Eighteen mutants of an antibody Fv against a (2Fe-2S)-binding protein

The target was a (2Fe-2S)-binding protein from an Omnitrophica bacterium, and the sequence used may be a single domain of it.

Target sequence: MIDVVFDPWDLTGKGEEGDSLLEIALEHGIPLQHACGGDAVCSTCAVRVIKGEVALSDMEDLEEETLDKLLPDRTANTRLACQTRIVLESRATLVRVISLEEQRLPSA

Starting antibody Fv, heavy chain (H:) and light chain (L:), each numbered sequentially from its first residue: VH: EVQLVESGGGLIQPGGSLRLSCAASGFTISGIAMSWVRQAPGKGLEWVSVINGVDQTYYADSVKGRFTISRDNSKNTLYLQMSSLRAEDTAVYYCARKRRSSFDYWGQGTMVTVSS VL: DIQMTQSPFTLSASVGDRVTITCRASQSIGFFLNWYQQKPGKAPKLLIYAADILHSGVPSRFSGSESGTDFTLTISSLQPEDFATYYCQQTGDRPFTFGQGTKVEIK

Here is the predicted structure of the unmutated complex.
């Protein structure tokens, strides 16, 4: 298992290879929004990967398309939690949720 | 700018009670983690307590059962209720914001002295 | 509890010196290691989080590194304002423990 820390709540979920960040959050009672139910058509589960990207799956076309549409000013470390999966259990991951309020602002 | 201001410290006898306050400005404390850390005179830093973004609370063993961390979101204020105070609780008490698994902002501290 | 062993406890240095402070965790903590600076009568200030990420506004002469359970804070060229006490802290598991501190003094 690998630790995934979800900022700003400071909550830790434990994941295995193949788990999405959203699945980990929901299993551990972490209140990550997911308005579309994990179908990669909204941005409510958007996170920034602060550290531990090496443990995470590559961005696929559907995720990139949704992010381009909904968060065009995003930082390079922005992911949809529902589409981001653990691929290595060797290191922890630290992510920060991008609130809906923050999503309305240009990236700094 | 982020600011944290502690208050409520003072001199108290062993067995007494005291409530510390930490007023936050420049950010909203609701939904985030906040912590208390103490430093006895001339000594190092000791973590005391944390409240996370869903109001779960955790304590160092040395204070468990005697101290209670809480917050009032309407006042943007963190509290530490201390009871059954002992001489070894004498310290400067800092509140801190816990973000990115680190204490990124600290208050100036408030001194608690537990002495006969 | 995870013990953080910091060395040296005291270090004398001159302005311009390269300073290295070491912190060892008693068990694996991943990258959940922070460095703080504290001056007398003041609150600690965060320098580095996640072992090697510089906190906003911290000068680039500060850096962090990790190897297993060994962590290092380096100041590449010591400045007059860097004479202080430095603490490491792990946040991998509760209780969140600090090292005993390293006092950096003027030589």
């Amino acid at each position: 298992m690998i630790d995934v820390v979800f900022d700003p709540w400071d909550l830790t979920g434990k994941g295995e290879e193949g788990d999405s960040l959203l699945e980990i959050a929901l299993e551990h009672g972490i209140p990550l929004q997911h308005a579309c139910g994990g179908d990669a058509v909204c941005s409510t589960c958007a996170v920034r990967v602060i550290k531990g990207e090496v443990a995470l799956s590559d961005m696929e076309d559907l995720e990139e398309e949704t992010l381009d549409k909904l968060l065009p000013d995003r930082t390079a470390n922005t992911r949809l939690a529902c589409q981001t999966r653990i691929v290595l259990e060797s290191r922890a991951t630290l992510v920060r949720v991008i609130s809906l309020e923050e999503q309305r602002l240009p990236s700094a | 700018e982020v600011q944290l201001v502690e208050s409520g410290g003072g001199l108290i006898q062993p067995g007494g009670s005291l409530r510390l306050s930490c007023a936050a400005s420049g950010f909203t404390i609701s939904g985030i983690a906040m912590s208390w850390v103490r430093q006895a005179p001339g000594k190092g830093l000791e973590w005391v307590s944390v409240i996370n973004g869903v109001d779960q609370t955790y304590y160092a063993d040395s204070v468990k059962g005697r101290f209670t961390i809480s917050r009032d979101n309407s006042k943007n204020t963190l509290y530490l209720q201390m009871s059954s105070l002992r001489a070894e609780d004498t310290a400067v008490y800092y509140c801190a914001r816990k973000r990115r698994s680190s204490f990124d902002y600290w208050g100036q501290g408030t001194m608690v002295t537990v002495s006969s | 509890d995870i013990q953080m062993t910091q060395s040296p406890f005291t270090l004398s240095a001159s302005v311009g010196d390269r300073v290295t402070i070491t912190c060892r965790a008693s068990q694996s903590i991943g990258f959940f290691l922070n460095w703080y600076q504290q001056k007398p009568g003041k609150a600690p200030k965060l320098l580095i989080y996640a072992a090697d990420i510089l906190h906003s506004g911290v000068p680039s002469r500060f850096s962090g590194s990790e190897s297993g359970t060994d962590f290092t804070l380096t100041i590449s060229s010591l400045q007059p304002e860097d004479f202080a006490t430095y603490y490491c802290q792990q946040t991998g598991d509760r209780p969140f423990t600090f090292g005993q501190g390293t006092k950096v003094e003027i030589k």

Every structure and every binding outcome below was computed, the outcomes being judged from the interfaces of predicted structures, and nothing was measured.

Introducing L:Phe31→Val, in CDR-L1, gave a large predicted decline in binding, so the starting design stayed the reference. L:Phe31 had packed against target Lys51, Ala92, Thr93 and Leu94. The mutant had no reliably modelled position, so its own contacts are unknown. Valine is smaller and not aromatic, and may have covered this patch too poorly.

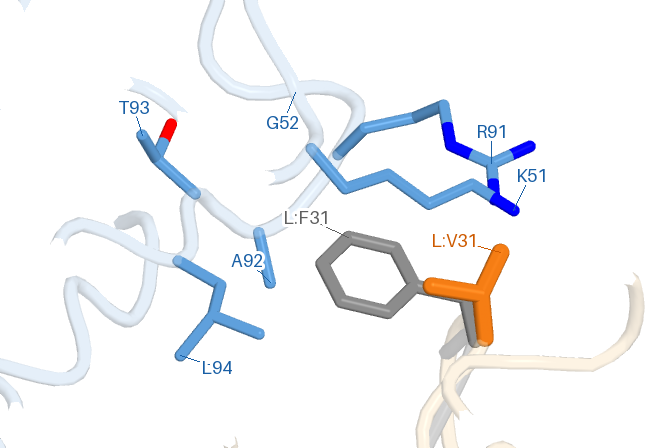
L:Phe31→Val, with the old side chain in gray, the new one in orange and target residues including Lys51, Ala92, Thr93 and Leu94 in blue, the mutant laid onto the earlier design's pose. Only one of the repeated predictions is pictured each time, with dashes for its possible hydrogen bonds; the discussion ignores those that don't recur across predictions.

For H:Asn52→Ile in CDR-H2 together with L:Phe32→His in CDR-L1, predicted binding to the target was far lower, and the reference was kept. H:Asn52 had packed on target Leu11, and L:Phe32 on target Val5 and Ala92. Neither new side chain could be placed with confidence. Histidine is more polar than phenylalanine and may have suited the nonpolar Val5 and Ala92 less well, but the two mutations were never separated.

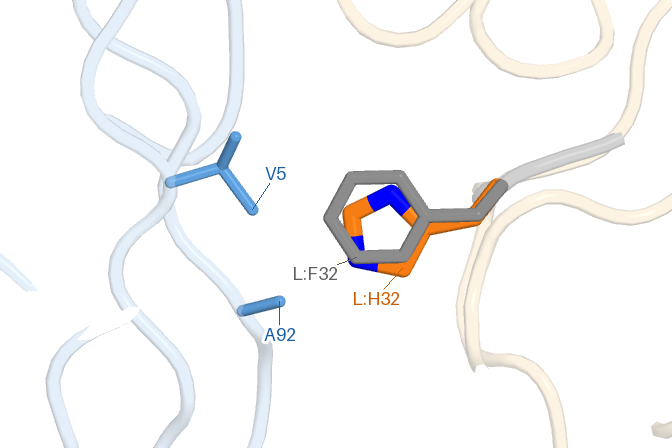
L:Phe32→His near target Val5 and Ala92, the mutant laid onto the earlier design's pose.

In comparison to the reference, the mutant carrying H:Lys98→Leu in CDR-H3 and L:Phe96→Trp in CDR-L3 showed a predicted gain in affinity for the target. Both mutations were carried forward. H:Lys98 had packed on target Asp10 and formed a salt bridge with it; H:Leu98 kept only the packing. L:Phe96 had made no steady contact, and L:Trp96 touched Asp10 lightly. Nearby, H:Ala33 gave up its packing on Asp10 for a backbone-to-backbone hydrogen bond with target Pro8, against which H:Arg99 now packed. These contacts do not show which mutation helped, or why losing a salt bridge was tolerated.

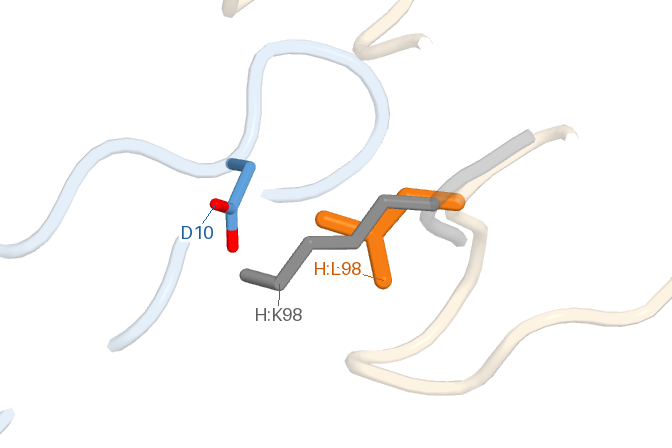
H:Lys98→Leu beside target Asp10.

Bearing the H:Arg100→Glu substitution, in CDR-H3, the mutant was predicted to bind the target more strongly, and it became the new reference. The backbone of residue 100 kept its hydrogen bond to target Asp7. The arginine side chain had sat close to target Arg96, a like charge. Glutamate instead formed a salt bridge with Arg96 and packed on Asp7, Ile50 and Arg96. Exchanging repulsion for attraction at Arg96 probably outweighed the new closeness of two negative charges, Glu100 and Asp7.

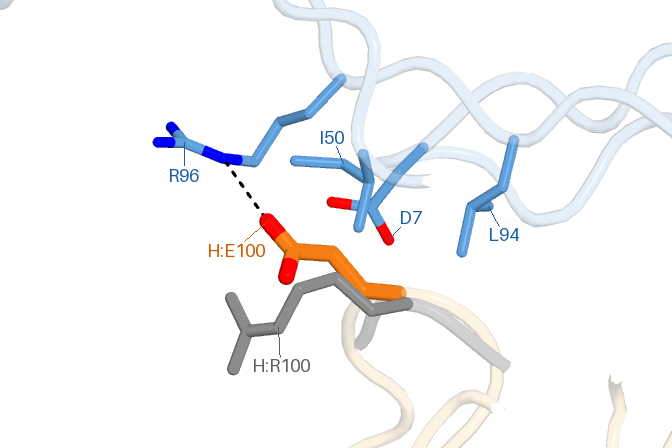
H:Arg100→Glu among target Asp7, Ile50, Leu94 and Arg96.

Annotation for H:Glu100→Asp: predicted to be affinity-reducing, so H:Glu100 was retained. Aspartate kept the charge, the salt bridge with target Arg96 and the backbone hydrogen bond to Asp7. It still packed on Ile50 but no longer on Asp7 or Arg96. Its side chain is shorter than glutamate's, which probably accounts for the lost packing.

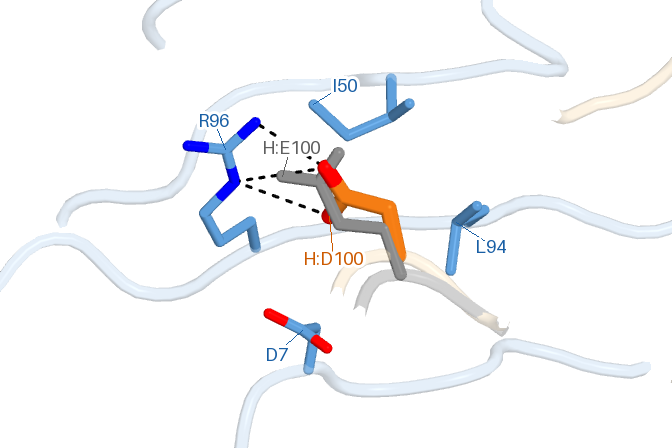
H:Glu100→Asp among target Asp7, Ile50, Leu94 and Arg96.

Introducing H:Glu100→Tyr produced almost no predicted shift in binding, and the reference was unchanged. Tyrosine packed on the same three target residues, Asp7, Ile50 and Arg96, and replaced the salt bridge to Arg96 with a hydrogen bond. H:Arg99 gained packing on Asp7, while L:Trp96 lost its packing on Asp10. A polar, uncharged group that still reached Arg96 seems to have been an adequate substitute for the charge.

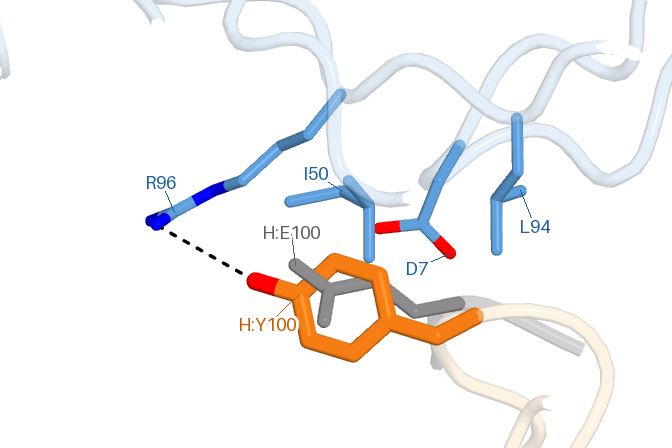
H:Glu100→Tyr among target Asp7, Ile50, Leu94 and Arg96.

For H:Gly31→Asn in CDR-H1 with L:Asp52→Leu in CDR-L2, predicted binding to the target was far lower, and neither was adopted. H:Gly31 had only grazed target Pro8 and Trp9, whereas L:Asp52 had formed a salt bridge with target Lys51. Neither replacement was modelled reliably. Leucine has no charge to offer Lys51, a plausible part of the loss, though the pair cannot be untangled.

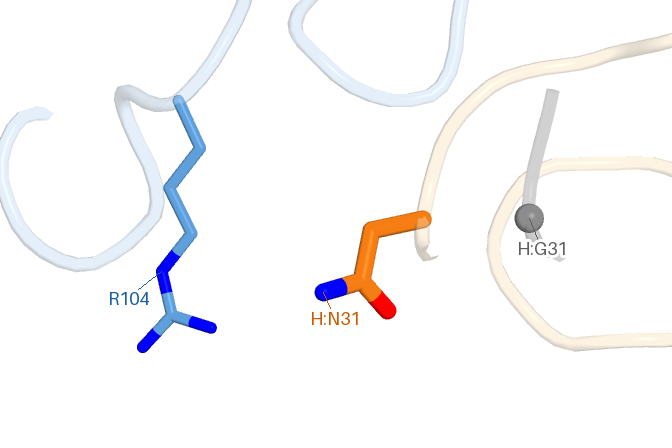
H:Gly31→Asn, with target Arg104 drawn.

In comparison to the reference, the mutant carrying H:Gly31→Asn and H:Arg99→Leu, the latter in CDR-H3, showed a large predicted loss of affinity for the target, and the reference stood. H:Arg99 had formed a salt bridge with target Asp7, despite lying near the like-charged Arg96. The model gave no trustworthy placement for either new residue. Leucine cannot pair with Asp7, which may have contributed, but H:Gly31→Asn was present here too.

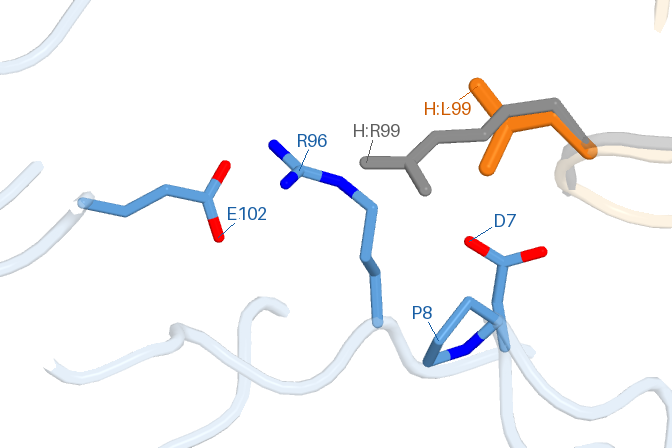
H:Arg99→Leu near target Asp7, Pro8, Arg96 and Glu102, the mutant laid onto the earlier design's pose.

Bearing the H:Ser101→Asn substitution, in CDR-H3, the mutant was predicted to bind the target with nearly unchanged strength, and H:Ser101 was kept. Serine had made only slight contact with target Val5, Asp10 and Leu94. Asparagine formed a hydrogen bond to Asp10 and packed on Leu94. The contacts do not explain why these additions brought no clear predicted benefit.

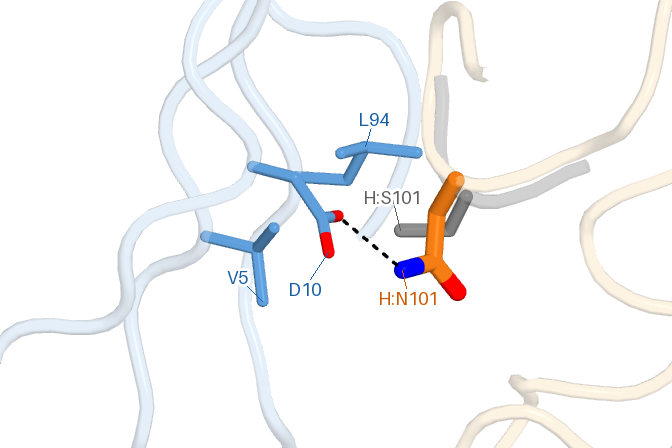
H:Ser101→Asn near target Val5, Asp10 and Leu94.

Annotation for H:Asn52→Gly: predicted to be roughly affinity-neutral, so H:Asn52 remained. In the reference, this CDR-H2 asparagine lightly touched target Trp9, Asp10 and Leu11; glycine touched only Trp9. Meanwhile the side chain of H:Gln56 gained hydrogen bonds to the backbones of Trp9 and Asp10, and packed on Leu11. Those gains may have offset the smaller side chain.

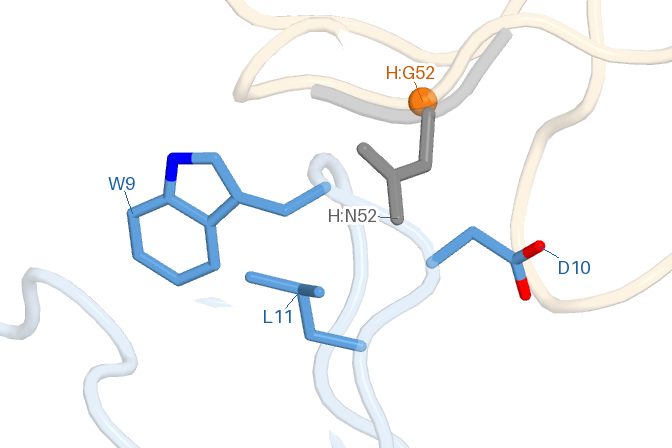
H:Asn52→Gly near target Trp9, Asp10 and Leu11.

Introducing H:Ile32→Thr in CDR-H1 with L:Asp52→Pro in CDR-L2 gave a large predicted decline in binding, and both were dropped. H:Ile32 had made slight contact with target Pro8, and L:Asp52 had held its salt bridge with target Lys51. Neither mutant residue had a dependable position. Proline, like leucine before it, cannot form that salt bridge, but here too a second mutation obscured the cause.

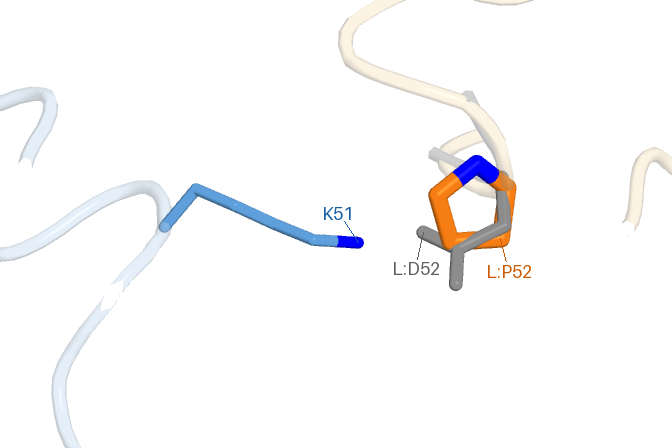
L:Asp52→Pro near target Lys51, the mutant laid onto the earlier design's pose.

For L:Phe31→Val, now made in the improved reference, predicted binding to the target was again far lower, and L:Phe31 stayed. The phenylalanine had still been packing on target Lys51, Ala92, Thr93 and Leu94, and the valine again lacked a confident placement. The mutations adopted since the first attempt did not rescue it, which fits a need for a larger nonpolar side chain.

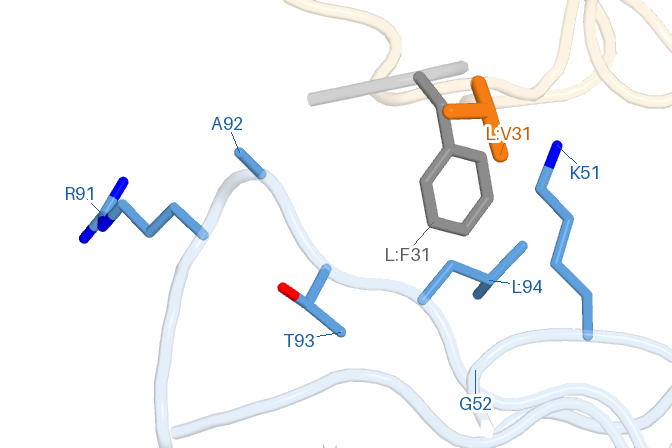
L:Phe31→Val near target residues including Lys51, Ala92, Thr93 and Leu94.

In comparison to the reference, the mutant carrying H:Glu100→Trp showed a predicted loss of affinity for the target, and H:Glu100 was retained. Tryptophan kept the backbone hydrogen bond to target Asp7 and the packing on Ile50, but it made no listed contact with Arg96. Losing that polar partner is the likeliest reason, since tyrosine had preserved it and fared about as well as glutamate.

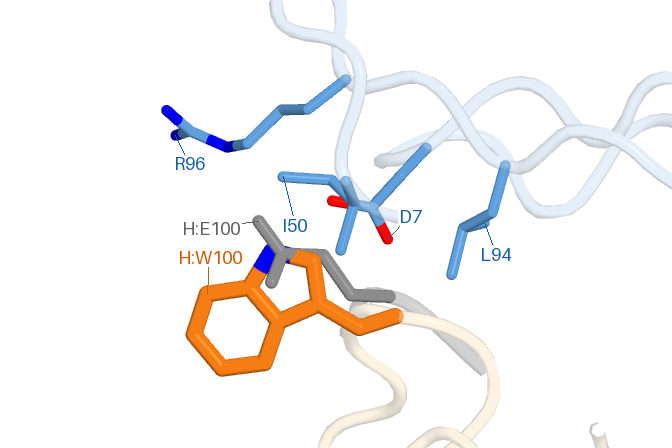
H:Glu100→Trp among target Asp7, Ile50, Leu94 and Arg96.

Bearing H:Ser101→Tyr in CDR-H3 and L:Gly30→Tyr in CDR-L1, the mutant was predicted to bind the target much less strongly, and the reference held. H:Ser101 had made slight contact with target Val5, Asp10 and Leu94, and L:Gly30 with target Arg91. Neither tyrosine could be located with confidence. Both are far bulkier than the residues they replaced, so crowding is possible, but the share due to each is unknown.

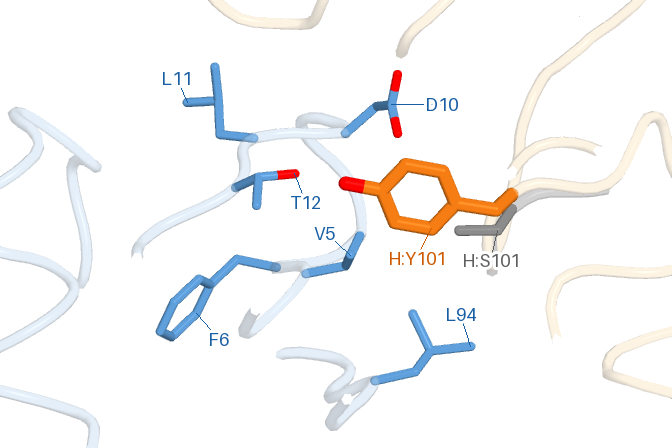
H:Ser101→Tyr near target residues including Val5, Asp10 and Leu94, the mutant laid onto the earlier design's pose.

Annotation for H:Glu100→Gln: predicted to be close to affinity-neutral, so glutamate stayed. Glutamine packed on target Asp7, Ile50 and Arg96 as before, kept the backbone hydrogen bond to Asp7, and exchanged the salt bridge with Arg96 for a hydrogen bond. H:Arg99 also packed on Asp7. As with tyrosine, polar contact with Arg96 appears to have sufficed without a full charge.

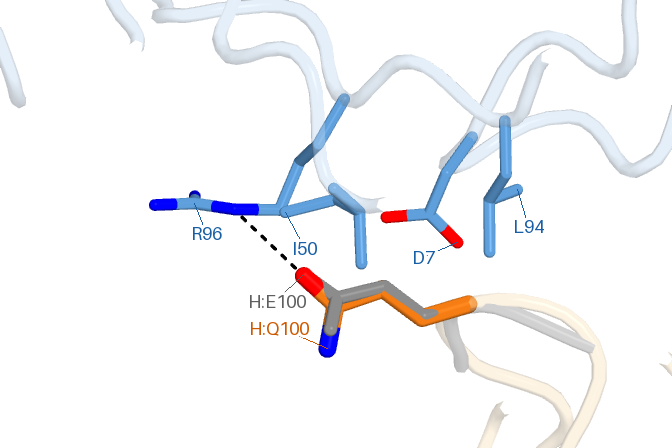
H:Glu100→Gln among target Asp7, Ile50, Leu94 and Arg96.

Introducing L:Gly30→Asp, in CDR-L1, gave a predicted improvement in binding, and the mutation was carried forward. L:Gly30 had only brushed target Arg91. The aspartate side chain formed a salt bridge with Arg91 and a hydrogen bond to the backbone of Ala92, and packed on both. H:Arg99 gained packing on target Asp7, and L:Ile53 on Ile50. A negative charge beside a positive one probably explains much of the gain.

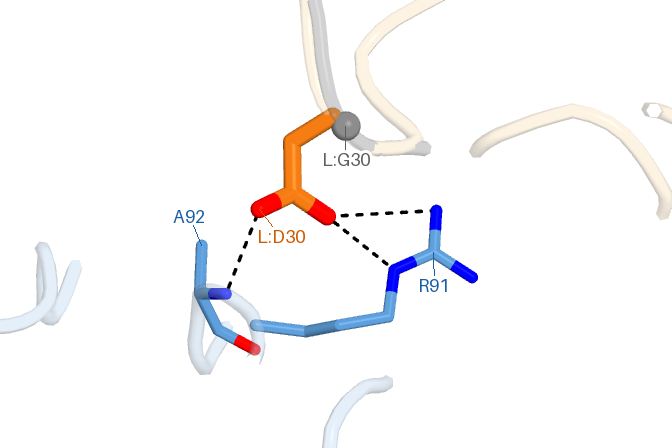
L:Gly30→Asp near target Arg91 and Ala92.

For H:Gly53→Asp, in CDR-H2, predicted binding to the target was far lower, and H:Gly53 was kept. Glycine had made a backbone-to-backbone hydrogen bond with target Trp9. Aspartate hydrogen-bonded to Trp9 and packed on it, and L:Arg94 gained a salt bridge with target Asp10. However, H:Val54 lost its packing on Leu11, and H:Arg99 lost both its packing on Asp7 and its salt bridge with it. Those losses probably outweighed the local gains.

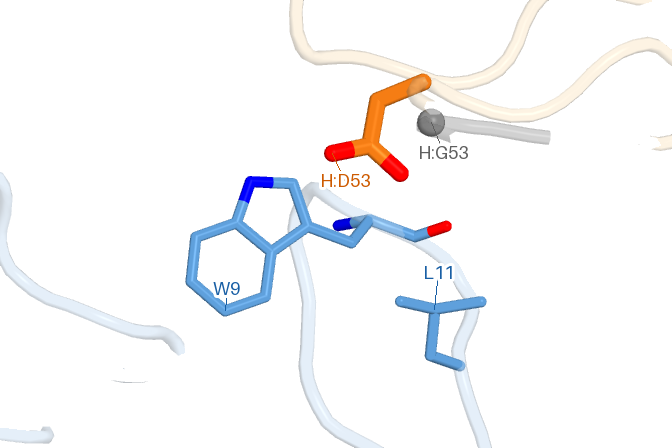
H:Gly53→Asp near target Trp9 and Leu11.

In comparison to the reference, the mutant carrying L:Phe31→Arg showed a large predicted loss of affinity for the target, and the reference stood. Phenylalanine had been packing on target Lys51, Ala92, Thr93 and Leu94. The arginine had no dependable modelled position. It would bring a positive charge to a surface that already holds Lys51 and Arg91, a likely source of repulsion.

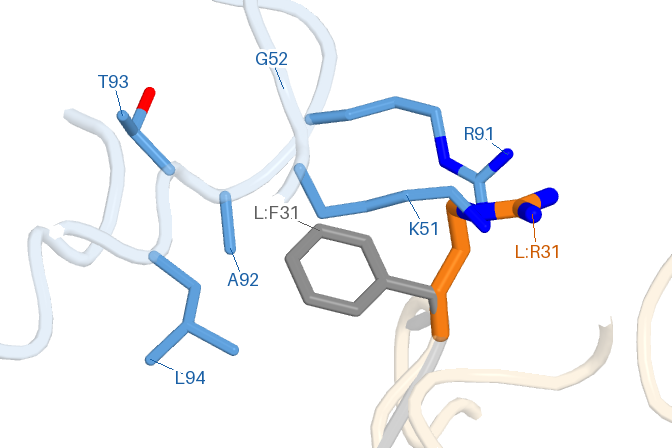
L:Phe31→Arg near target residues including Lys51, Arg91, Ala92, Thr93 and Leu94, the mutant laid onto the earlier design's pose.

The overall best was therefore the design combining H:Lys98→Leu, L:Phe96→Trp, H:Arg100→Glu and L:Gly30→Asp, which was predicted to bind far better than the starting antibody.

Final antibody Fv: VH: EVQLVESGGGLIQPGGSLRLSCAASGFTISGIAMSWVRQAPGKGLEWVSVINGVDQTYYADSVKGRFTISRDNSKNTLYLQMSSLRAEDTAVYYCARLRESSFDYWGQGTMVTVSS VL: DIQMTQSPFTLSASVGDRVTITCRASQSIDFFLNWYQQKPGKAPKLLIYAADILHSGVPSRFSGSESGTDFTLTISSLQPEDFATYYCQQTGDRPWTFGQGTKVEIK

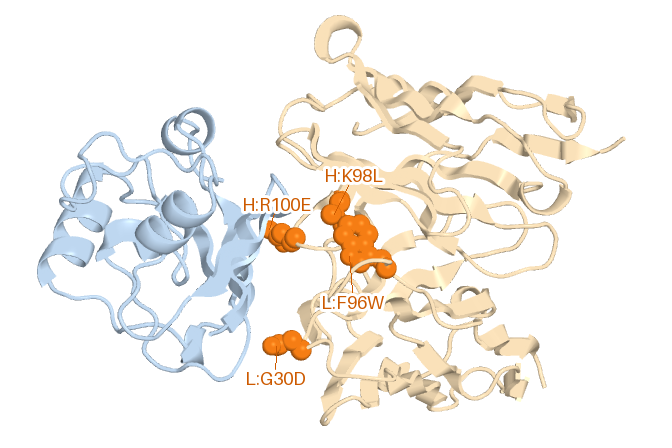
The whole final complex, with the target in pale blue, the binder in pale orange and the side chains that differ from the start as orange spheres.

Taken together, the predictions favor a binder that matches this target's charges and covers the nonpolar surface between them. At H:100, they favor a side chain that packs on target Asp7, Ile50 and Arg96 while making a polar contact with Arg96. Glutamate, glutamine and tyrosine all did so; aspartate lost packing, and tryptophan lost Arg96. At L:30, aspartate suited Arg91. At L:31, phenylalanine was strongly preferred to both valine and arginine, so a large, uncharged, nonpolar side chain looks safest. At H:53, glycine should stay, since aspartate there disturbed neighboring contacts.

Other lessons are less certain. Keeping L:Asp52 for target Lys51, H:Arg99 for Asp7 and L:Phe32 for Val5 and Ala92 is sensible, but each was changed only alongside another residue. The same doubt covers H:Leu98 and L:Trp96, which are best kept as a pair. H:52 tolerated glycine and H:101 tolerated asparagine, while isoleucine at H:52 and tyrosine at H:101 appeared only in losing pairs. Above all, the predictions advise against placing positive charge near Arg96 or Lys51, and against giving up the phenylalanine at L:31.